Our target is a cyclophilin-like domain-containing protein from Actinomycetes, shown here as what may be a single domain: MRIQISIGGERLTATLSEGAAVRDLVAQLPVTVYMVDHGQFEKTGRLPSPLSREGQPDGADPDVGDVGYYAPGNDLVLYYGDQSYFPGIVILGRLDGDAAQRLARLDGPVRARVEARDD

We start from an antibody Fv, with heavy and light variable domains: VH: QVQLQQSGAELVRPGTSVKVSCKASGYTSTSEIIQWIKQRPGQGLEWIGVILLDFDASDYNANFKGKATLTADKSSSIVYMQLSSLTSDDSAVYFCARGSPYPYSPLEYWGQGTTLTVSS VL: DVVMTQTPLSLPVSLGDQASISCSSSQSLLGSNGNNYLHWYLQKPGQSPKLLIYKASNRASGVPDRFSGSGSGTYFTLKISRVEAEDLGVYFCSQYYTYRFTFGGGTKLEIK

Predicted starting complex, target first:
Amino acid sequence: MRIQISIGGERLTATLSEGAAVRDLVAQLPVTVYMVDHGQFEKTGRLPSPLSREGQPDGADPDVGDVGYYAPGNDLVLYYGDQSYFPGIVILGRLDGDAAQRLARLDGPVRARVEARDD
Amino acid sequence: QVQLQQSGAELVRPGTSVKVSCKASGYTSTSEIIQWIKQRPGQGLEWIGVILLDFDASDYNANFKGKATLTADKSSSIVYMQLSSLTSDDSAVYFCARGSPYPYSPLEYWGQGTTLTVSS
Amino acid sequence: DVVMTQTPLSLPVSLGDQASISCSSSQSLLGSNGNNYLHWYLQKPGQSPKLLIYKASNRASGVPDRFSGSGSGTYFTLKISRVEAEDLGVYFCSQYYTYRFTFGGGTKLEIK
């Protein structure tokens, strides 16, 4: 399953895994998410509705380029820096190509439009 | 107003276990991140671990894996820390603390502390 | 883990003195957003720690303007322009730049 993320004049794509969390995300698309930076690791913004954590571990250790969900904040997370394990993180998929590097150069805060792609 | 109320002081024998509670109250969201911190007499602060109240999911400082176990009772908004195989090194004041539901946030609210004395 | 080093360990002062406390970190605490994830806490005798300064230079609510924080990256300073009796206690720096809190060893501010 692929999505497009239009953010700060960039058009990024990501490839999402399978599972209840991803199905819940796709069911909300298209969305516009107001994103801010946290540290030098991630852009994060609140989703309209929560995602299921069914079949997911208690947390995750995100890597550069991960597309994540932070359950306590109900946030979509785009990782452009390497981070350690934290409970409540769900990994949804990966940003394609050099998207993480392009994301890291965007000044925040910034709006992101997220939409499904069927290609 | 946010409050963290901890259980009272404990005097226990070496080799036993103890369970300390921290009750969150006020107008806070149920999506709480509760941190636990140890302070030995005359010493600094040491982070024990973190628990997400709503999700009963936790992580620990490597120094406390096997020593501390964090659990939550979401319905009562209480977090518990169990300390096992107690020794005199475990004698300390233990705090629960919180900030926003995000990492990176400072610890704005602190419980009053629970003094643990382990004596033979 | 990120190691936090405070100096001095003890800082005797007279009331009305200026005080300065240093904190260094084993890695940069400066995020890409320009924030330094370094915080200062004050623990008065017999009390829990209380947040004093967050993100290196921002005073927490109710903190007097005689407290100021500065620094970036790996080196930070807390200054008190005129020490008052209510300022006595132990000061801790901490980082929450990674998901794992670490604290400096503390600086005891006390009367000469």
């Amino acid at each position: 399953m692929r999505i497009q993320i239009s953010i700060g004049g960039e058009r990024l794509t990501a490839t999402l895994s399978e599972g209840a969390a991803v199905r819940d995300l796709v069911a909300q698309l298209p969305v516009t998410v107001y994103m801010v930076d946290h540290g030098q690791f991630e852009k994060t913004g609140r989703l309209p509705s929560p995602l299921s954590r069914e079949g997911q571990p208690d947390g995750a250790d995100p890597d550069v380029g991960d597309v994540g969900y932070y359950a306590p904040g109900n946030d979509l997370v785009l990782y452009y820096g390497d981070q350690s394990y934290f409970p409540g993180i769900v990994i949804l998929g990966r940003l394609d190509g050099d998207a993480a590097q392009r994301l890291a150069r965007l000044d925040g805060p910034v709006r992101a439009r997220v939409e499904a792609r069927d290609d | 107003q946010v409050q963290l109320q901890q259980s009272g002081a404990e005097l226990v024998r070496p080799g036993t276990s103890v369970k300390v509670s921290c009750k969150a109250s006020g107008y806070t969201s149920t999506s709480e991140i509760i941190q636990w911190i140890k302070q030995r007499p005359g010493q600094g602060l040491e982070w024990i671990g973190v628990i997400l109240l709503d999700f009963d999911a936790s992580d620990y400082n490597a120094n406390f894996k096997g020593k501390a176990t964090l659990t939550a009772d979401k319905s009562s908004s209480i977090v518990y820390m169990q300390l096992s195989s107690l020794t005199s090194d475990d004698s300390a004041v233990y705090f629960c603390a919180r900030g926003s539901p995000y990492p990176y946030s400072p610890l704005e609210y602190w419980g009053q502390g629970t003094t643990l004395t382990v004596s033979s | 883990d990120v190691v936090m080093t405070q100096t001095p360990l003890s800082l005797p002062v007279s009331l009305g003195d200026q005080a300065s406390i240093s904190c260094s970190s084993s890695q940069s605490l400066l995020g890409s957003n320009g924030n330094n994830y370094l915080h200062w806490y004050l623990q008065k005798p017999g009390q829990s720690p209380k947040l004093l300064i967050y993100k290196a230079s921002n005073r927490a609510s109710g903190v007097p303007d005689r407290f100021s924080g500065s620094g970036s990256g790996t080196y930070f300073t807390l200054k008190i322009s005129r020490v008052e009796a209510e300022d006595l206690g132990v000061y801790f720096c901490s980082q929450y730049y990674t998901y794992r809190f670490t604290f400096g060893g503390g600086t005891k501010l006390e009367i000469k």

Numbering runs sequentially along each chain. Antibody residues are labelled heavy or light, and unlabelled residues are the target's. Every structure and binding effect we discuss is computed, not measured.

On one side of the site, the heavy chain meets a short helix, Ala71 to Gly73, along with Tyr70, Phe86 and Pro87. On the other, the light chain meets the Gly39 turn, between the strand residues His38 and Phe41, and reaches across to Gln83 through Phe86.

## Heavy 55 and light 101

We begin with heavy Phe55Leu/light Phe101Ile. Heavy Phe55 lies against Arg53, Ala71 and Pro72, while light Phe101 has no stable contact with the target.

The predicted effect is strongly negative, and the model cannot place the antibody reliably. Leucine may be a poor substitute for a flat ring against proline and arginine, but the light change could equally disturb the antibody's own packing.

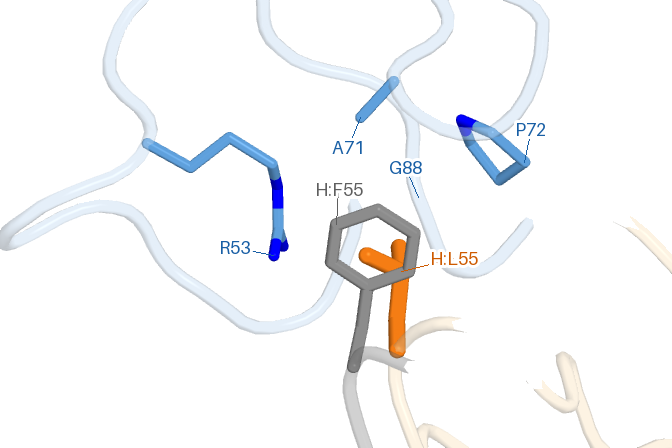
Heavy Phe55Leu near Arg53, Ala71 and Pro72, with the old side chain gray, the new one orange and the target's residues blue. Each close-up shows one of several predicted models, with close polar atoms joined by dashes; only those that persist from model to model count as bonds in the text.

## Heavy 52

Next comes heavy Leu52Arg, in CDR-H2, where the leucine touches Pro72 and Pro87.

Again the predicted effect is strongly negative, with no dependable binding geometry. Proline rings offer a nonpolar surface and nothing to balance a charge, so arginine probably suits them badly.

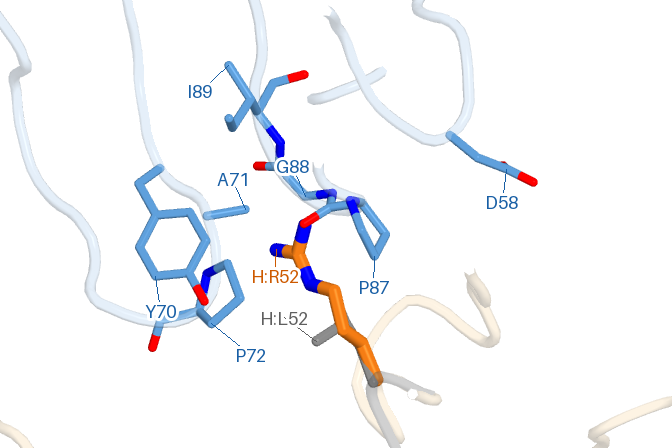
Heavy Leu52Arg, laid onto the earlier design's pose, near Pro72 and Pro87.

## Heavy 103 and light 30

Consider heavy Pro103Asp/light Leu30Ser. The proline, in CDR-H3, rests against Tyr70 and Phe86, and the leucine only grazes Gln40.

This pair has a large negative predicted effect and leaves the docking uncertain. A carboxylate against aromatic rings, in a loop deprived of a stiffening proline, is a plausible culprit, though we cannot exclude the light change.

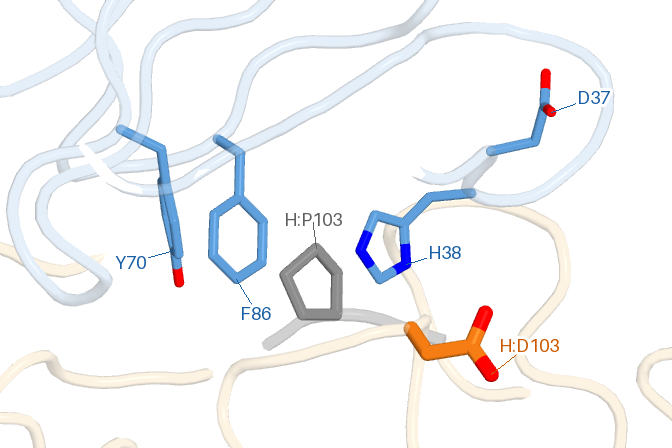
Heavy Pro103Asp, laid onto the earlier design's pose, near Tyr70 and Phe86.

## Heavy 31

Heavy Ser31Leu enlarges a CDR-H1 residue that touches Pro72.

The predicted effect is negative, so the starting design remains the running best. Without a trustworthy pose, we can only suppose that leucine is too bulky beside the helix.

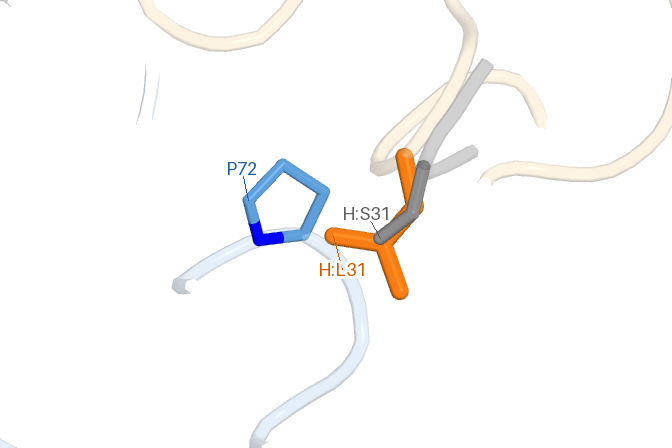
Heavy Ser31Leu beside Pro72.

## Heavy 101

Back in CDR-H3 we have heavy Pro101Asn. The proline's backbone hydrogen-bonds to Tyr70.

Here the predicted effect is positive, and this mutant becomes the running best. Asparagine keeps that bond and adds another to the backbone of Pro72. Its short amide likely helps by giving a polar partner to the helix's main chain.

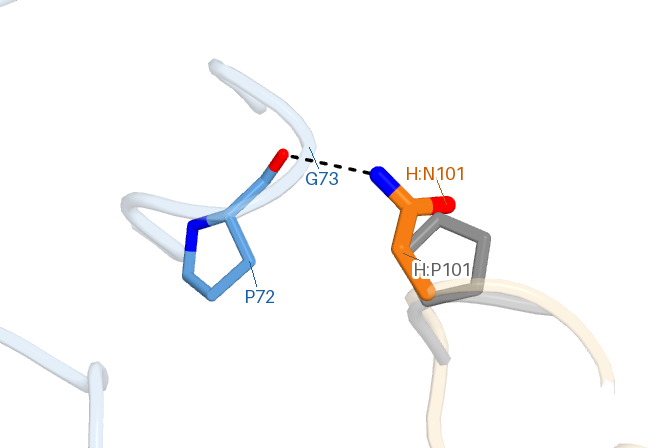
Heavy Pro101Asn beside Pro72 and Gly73.

## Light 97

Light Tyr97Met replaces a CDR-L3 ring that sits against Gly39 and Phe41.

With a positive predicted effect, this change is carried forward too. Methionine holds those contacts, reaches Gln40 and hydrogen-bonds to His38 through its backbone. Nearby, light Ser32 meets Asp37 and light Tyr99 bonds to Glu42, although light Tyr99 leaves Tyr85 and heavy Tyr104 leaves Phe41. A slimmer, flexible side chain may let the light chain settle better around the turn.

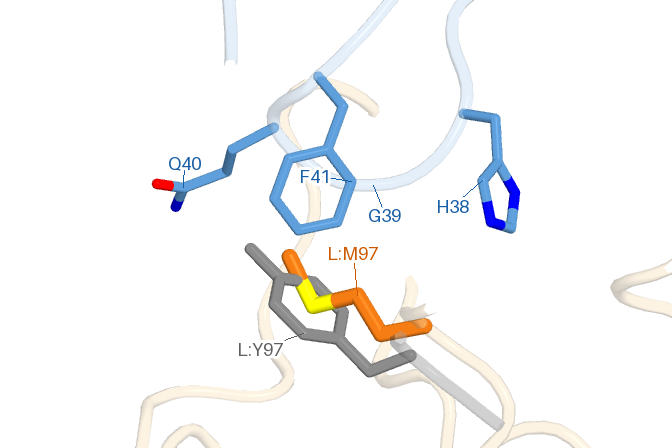
Light Tyr97Met with His38, Gly39, Gln40 and Phe41.

## Heavy 31 and light 96

Now take heavy Ser31Thr/light Tyr96Gly. The serine touches Pro72, and the tyrosine just brushes His38.

The predicted effect is strongly negative, and the complex no longer has a well-defined arrangement. Crowding at heavy 31 would agree with the leucine mutant, but glycine could also loosen CDR-L3. We cannot separate the two.

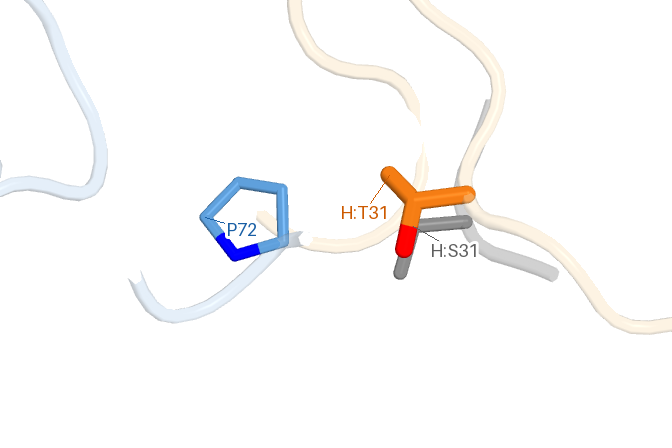
Heavy Ser31Thr beside Pro72.

## Heavy 102

Heavy Tyr102Ala removes a ring that lies along Tyr70, Gly73 and Asp75 and hydrogen-bonds to Asp75.

The predicted effect is neutral, and the running best keeps its tyrosine. Alanine retains only a faint contact with Tyr70, while the backbone of light Tyr96 gains a bond to His38. That might compensate, or the ring may contribute less than its contacts suggest.

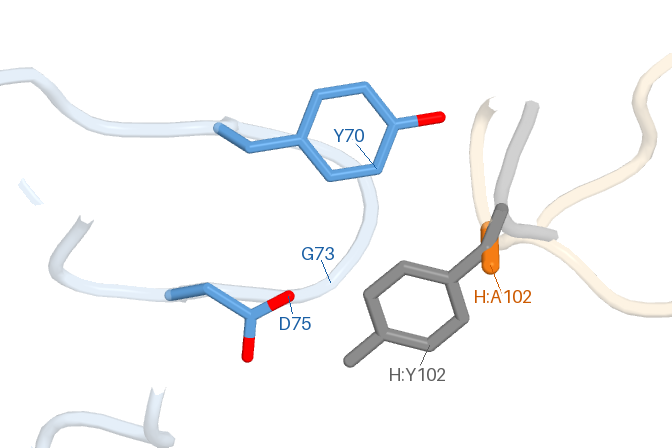
Heavy Tyr102Ala with Tyr70, Gly73 and Asp75.

## Heavy 33 and light 32

This mutant is heavy Ile33Val/light Ser32Asn. The isoleucine contacts Phe86. The serine touches Asp37 and hydrogen-bonds to Tyr80, and both its side chain and its backbone bond to the backbone of Gly39.

The predicted effect is positive, giving us a new running best. Valine only skims Tyr70 and Phe86. Asparagine keeps the bond to Tyr80 and the main-chain bond to Gly39 but gives up serine's other contacts, and light Met97 loses Gln40. These contacts do not explain the gain, and neither change can take sole credit.

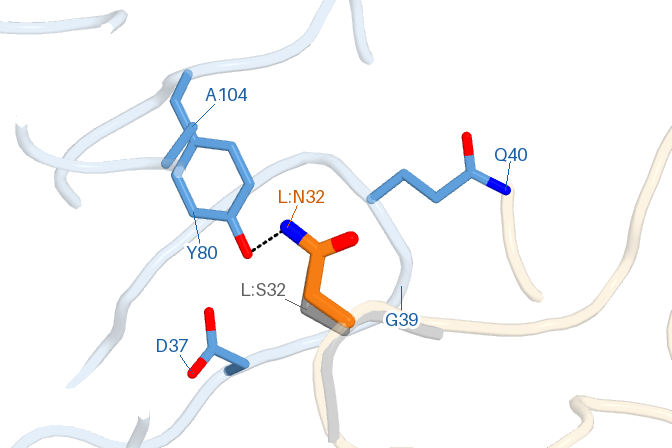
Light Ser32Asn near Asp37, Gly39, Gln40 and Tyr80.

## Heavy 33

Heavy Val33Lys changes the residue we just saw skimming Tyr70 and Phe86.

We get a strongly negative predicted effect. Lysine does reach Phe86, and the light chain gains contacts with Gln40. But heavy Asn101 loses its bonds to Tyr70 and Pro72, and heavy Tyr102 leaves Gly73. A long, charged side chain on this aromatic patch probably unsettles CDR-H3.

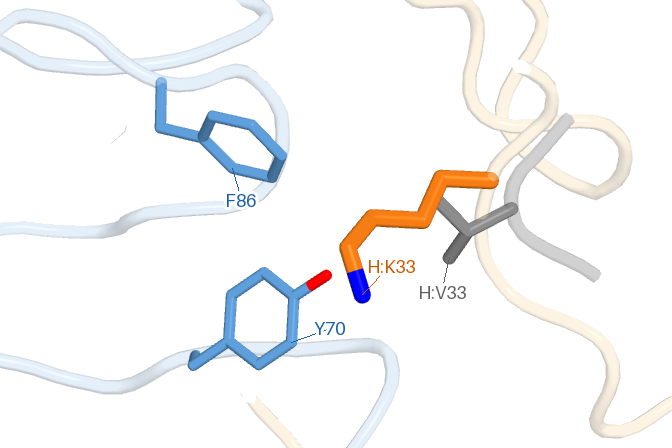
Heavy Val33Lys with Tyr70 and Phe86.

## Light 96

In light Tyr96His, the outgoing tyrosine's only contact is now a glancing one with Phe86.

The predicted effect is essentially nil, and the running best stands. Histidine brushes His38 instead, and light Asn33 loses its contact with Asp37. This peripheral position seems to accept either ring.

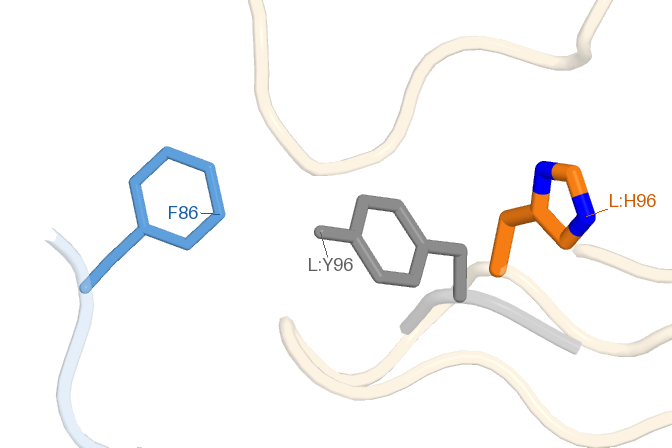
Light Tyr96His near Phe86.

## Light 37, phenylalanine

Light Tyr37Phe removes a hydroxyl in CDR-L1. The tyrosine rests on Gly39 and hydrogen-bonds to its backbone.

For this mutant the predicted effect is negative. The ring contacts His38 and Gly39, and light Met97 regains Gln40, but the hydrogen bond is gone. Glycine leaves its backbone accessible, and the hydroxyl likely matters as its partner.

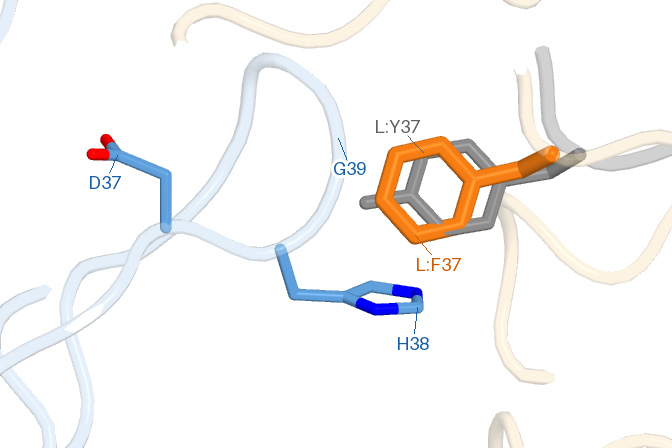
Light Tyr37Phe with Asp37, His38 and Gly39.

## Heavy 101 and light 97

We revisit two positions with heavy Asn101Pro/light Met97Leu. The asparagine bonds to Tyr70 and the Pro72 backbone, and the methionine touches Gly39 and Phe41.

Together they have a neutral predicted effect, so neither is kept. Proline retains the backbone bond to Tyr70 but simply leans on Pro72. Leucine covers Gly39, Gln40 and Phe41, while heavy Tyr102 gains His38 and heavy Tyr104 regains Phe41. Such gains may offset the lost bond, or asparagine may matter less in this background.

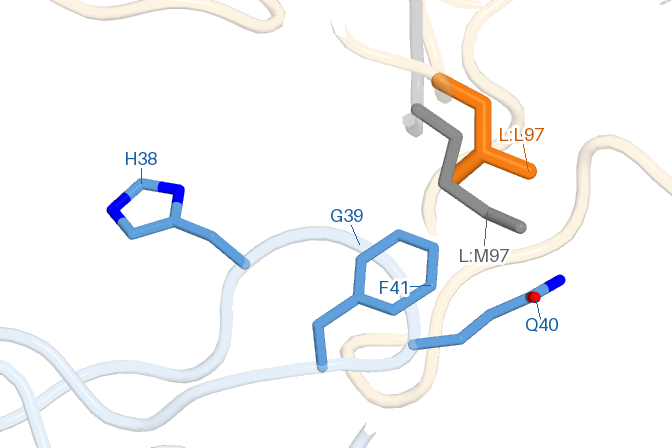
Light Met97Leu with His38, Gly39, Gln40 and Phe41.

## Light 37, tryptophan

Light Tyr37Trp puts a larger ring in place of the tyrosine that covers and bonds to Gly39.

The predicted effect is negative. Tryptophan contacts His38 and Gly39 without making the hydrogen bond. The light chain gains contacts with Gln40 and Ala104, but heavy Asn101 and heavy Tyr102 lose their hydrogen bonds to the target. As with phenylalanine, the missing hydroxyl is a likely cause, and the extra bulk may also shift the antibody.

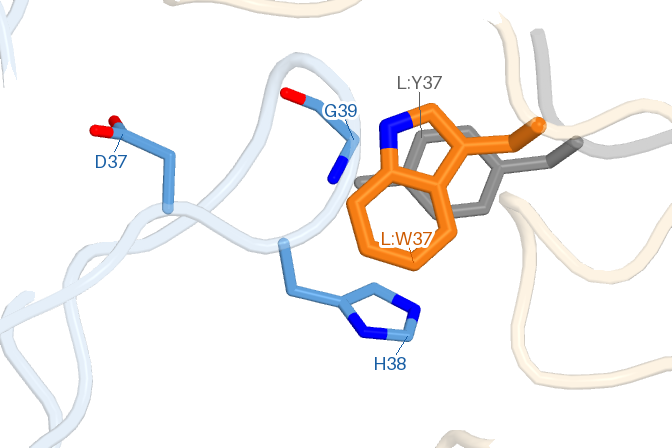
Light Tyr37Trp with Asp37, His38 and Gly39.

## What this target wants

The best design overall is heavy Ile33Val/heavy Pro101Asn/light Ser32Asn/light Tyr97Met. Its interface is confidently modelled, and the predicted effect relative to the start is strongly positive.

Here is its sequence: VH: QVQLQQSGAELVRPGTSVKVSCKASGYTSTSEVIQWIKQRPGQGLEWIGVILLDFDASDYNANFKGKATLTADKSSSIVYMQLSSLTSDDSAVYFCARGSNYPYSPLEYWGQGTTLTVSS VL: DVVMTQTPLSLPVSLGDQASISCSSSQSLLGNNGNNYLHWYLQKPGQSPKLLIYKASNRASGVPDRFSGSGSGTYFTLKISRVEAEDLGVYFCSQYMTYRFTFGGGTKLEIK

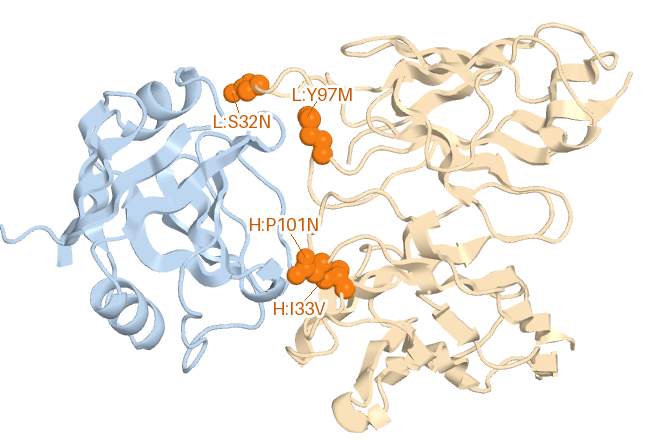
The final complex, with the target pale blue, the antibody pale orange and side chains that differ from the start as orange spheres.

Over Tyr70, Pro72, Phe86 and Pro87, the predictions favor uncharged, mostly nonpolar side chains: leucine at heavy 52, valine at heavy 33 and a small serine at heavy 31. Heavy Phe55 and heavy Pro103 look worth keeping, though each was changed only in a pair. Asparagine at heavy 101 adds a bond to the helix backbone, with proline workable alongside light Leu97.

Around Gly39, they favor hydrogen bonds to the backbone from light Tyr37 and light Asn32, and a flexible, nonaromatic side chain such as methionine at light 97. Light Tyr99 spans Glu42, Tyr79 and the Phe86 loop, but its importance is untested. Heavy 102 tolerates alanine, and light 96 tolerates histidine.

What the predictions advise against is long, positively charged side chains on the proline and aromatic patch, extra bulk at heavy 31, and rings at light 37 that give up tyrosine's bond to Gly39.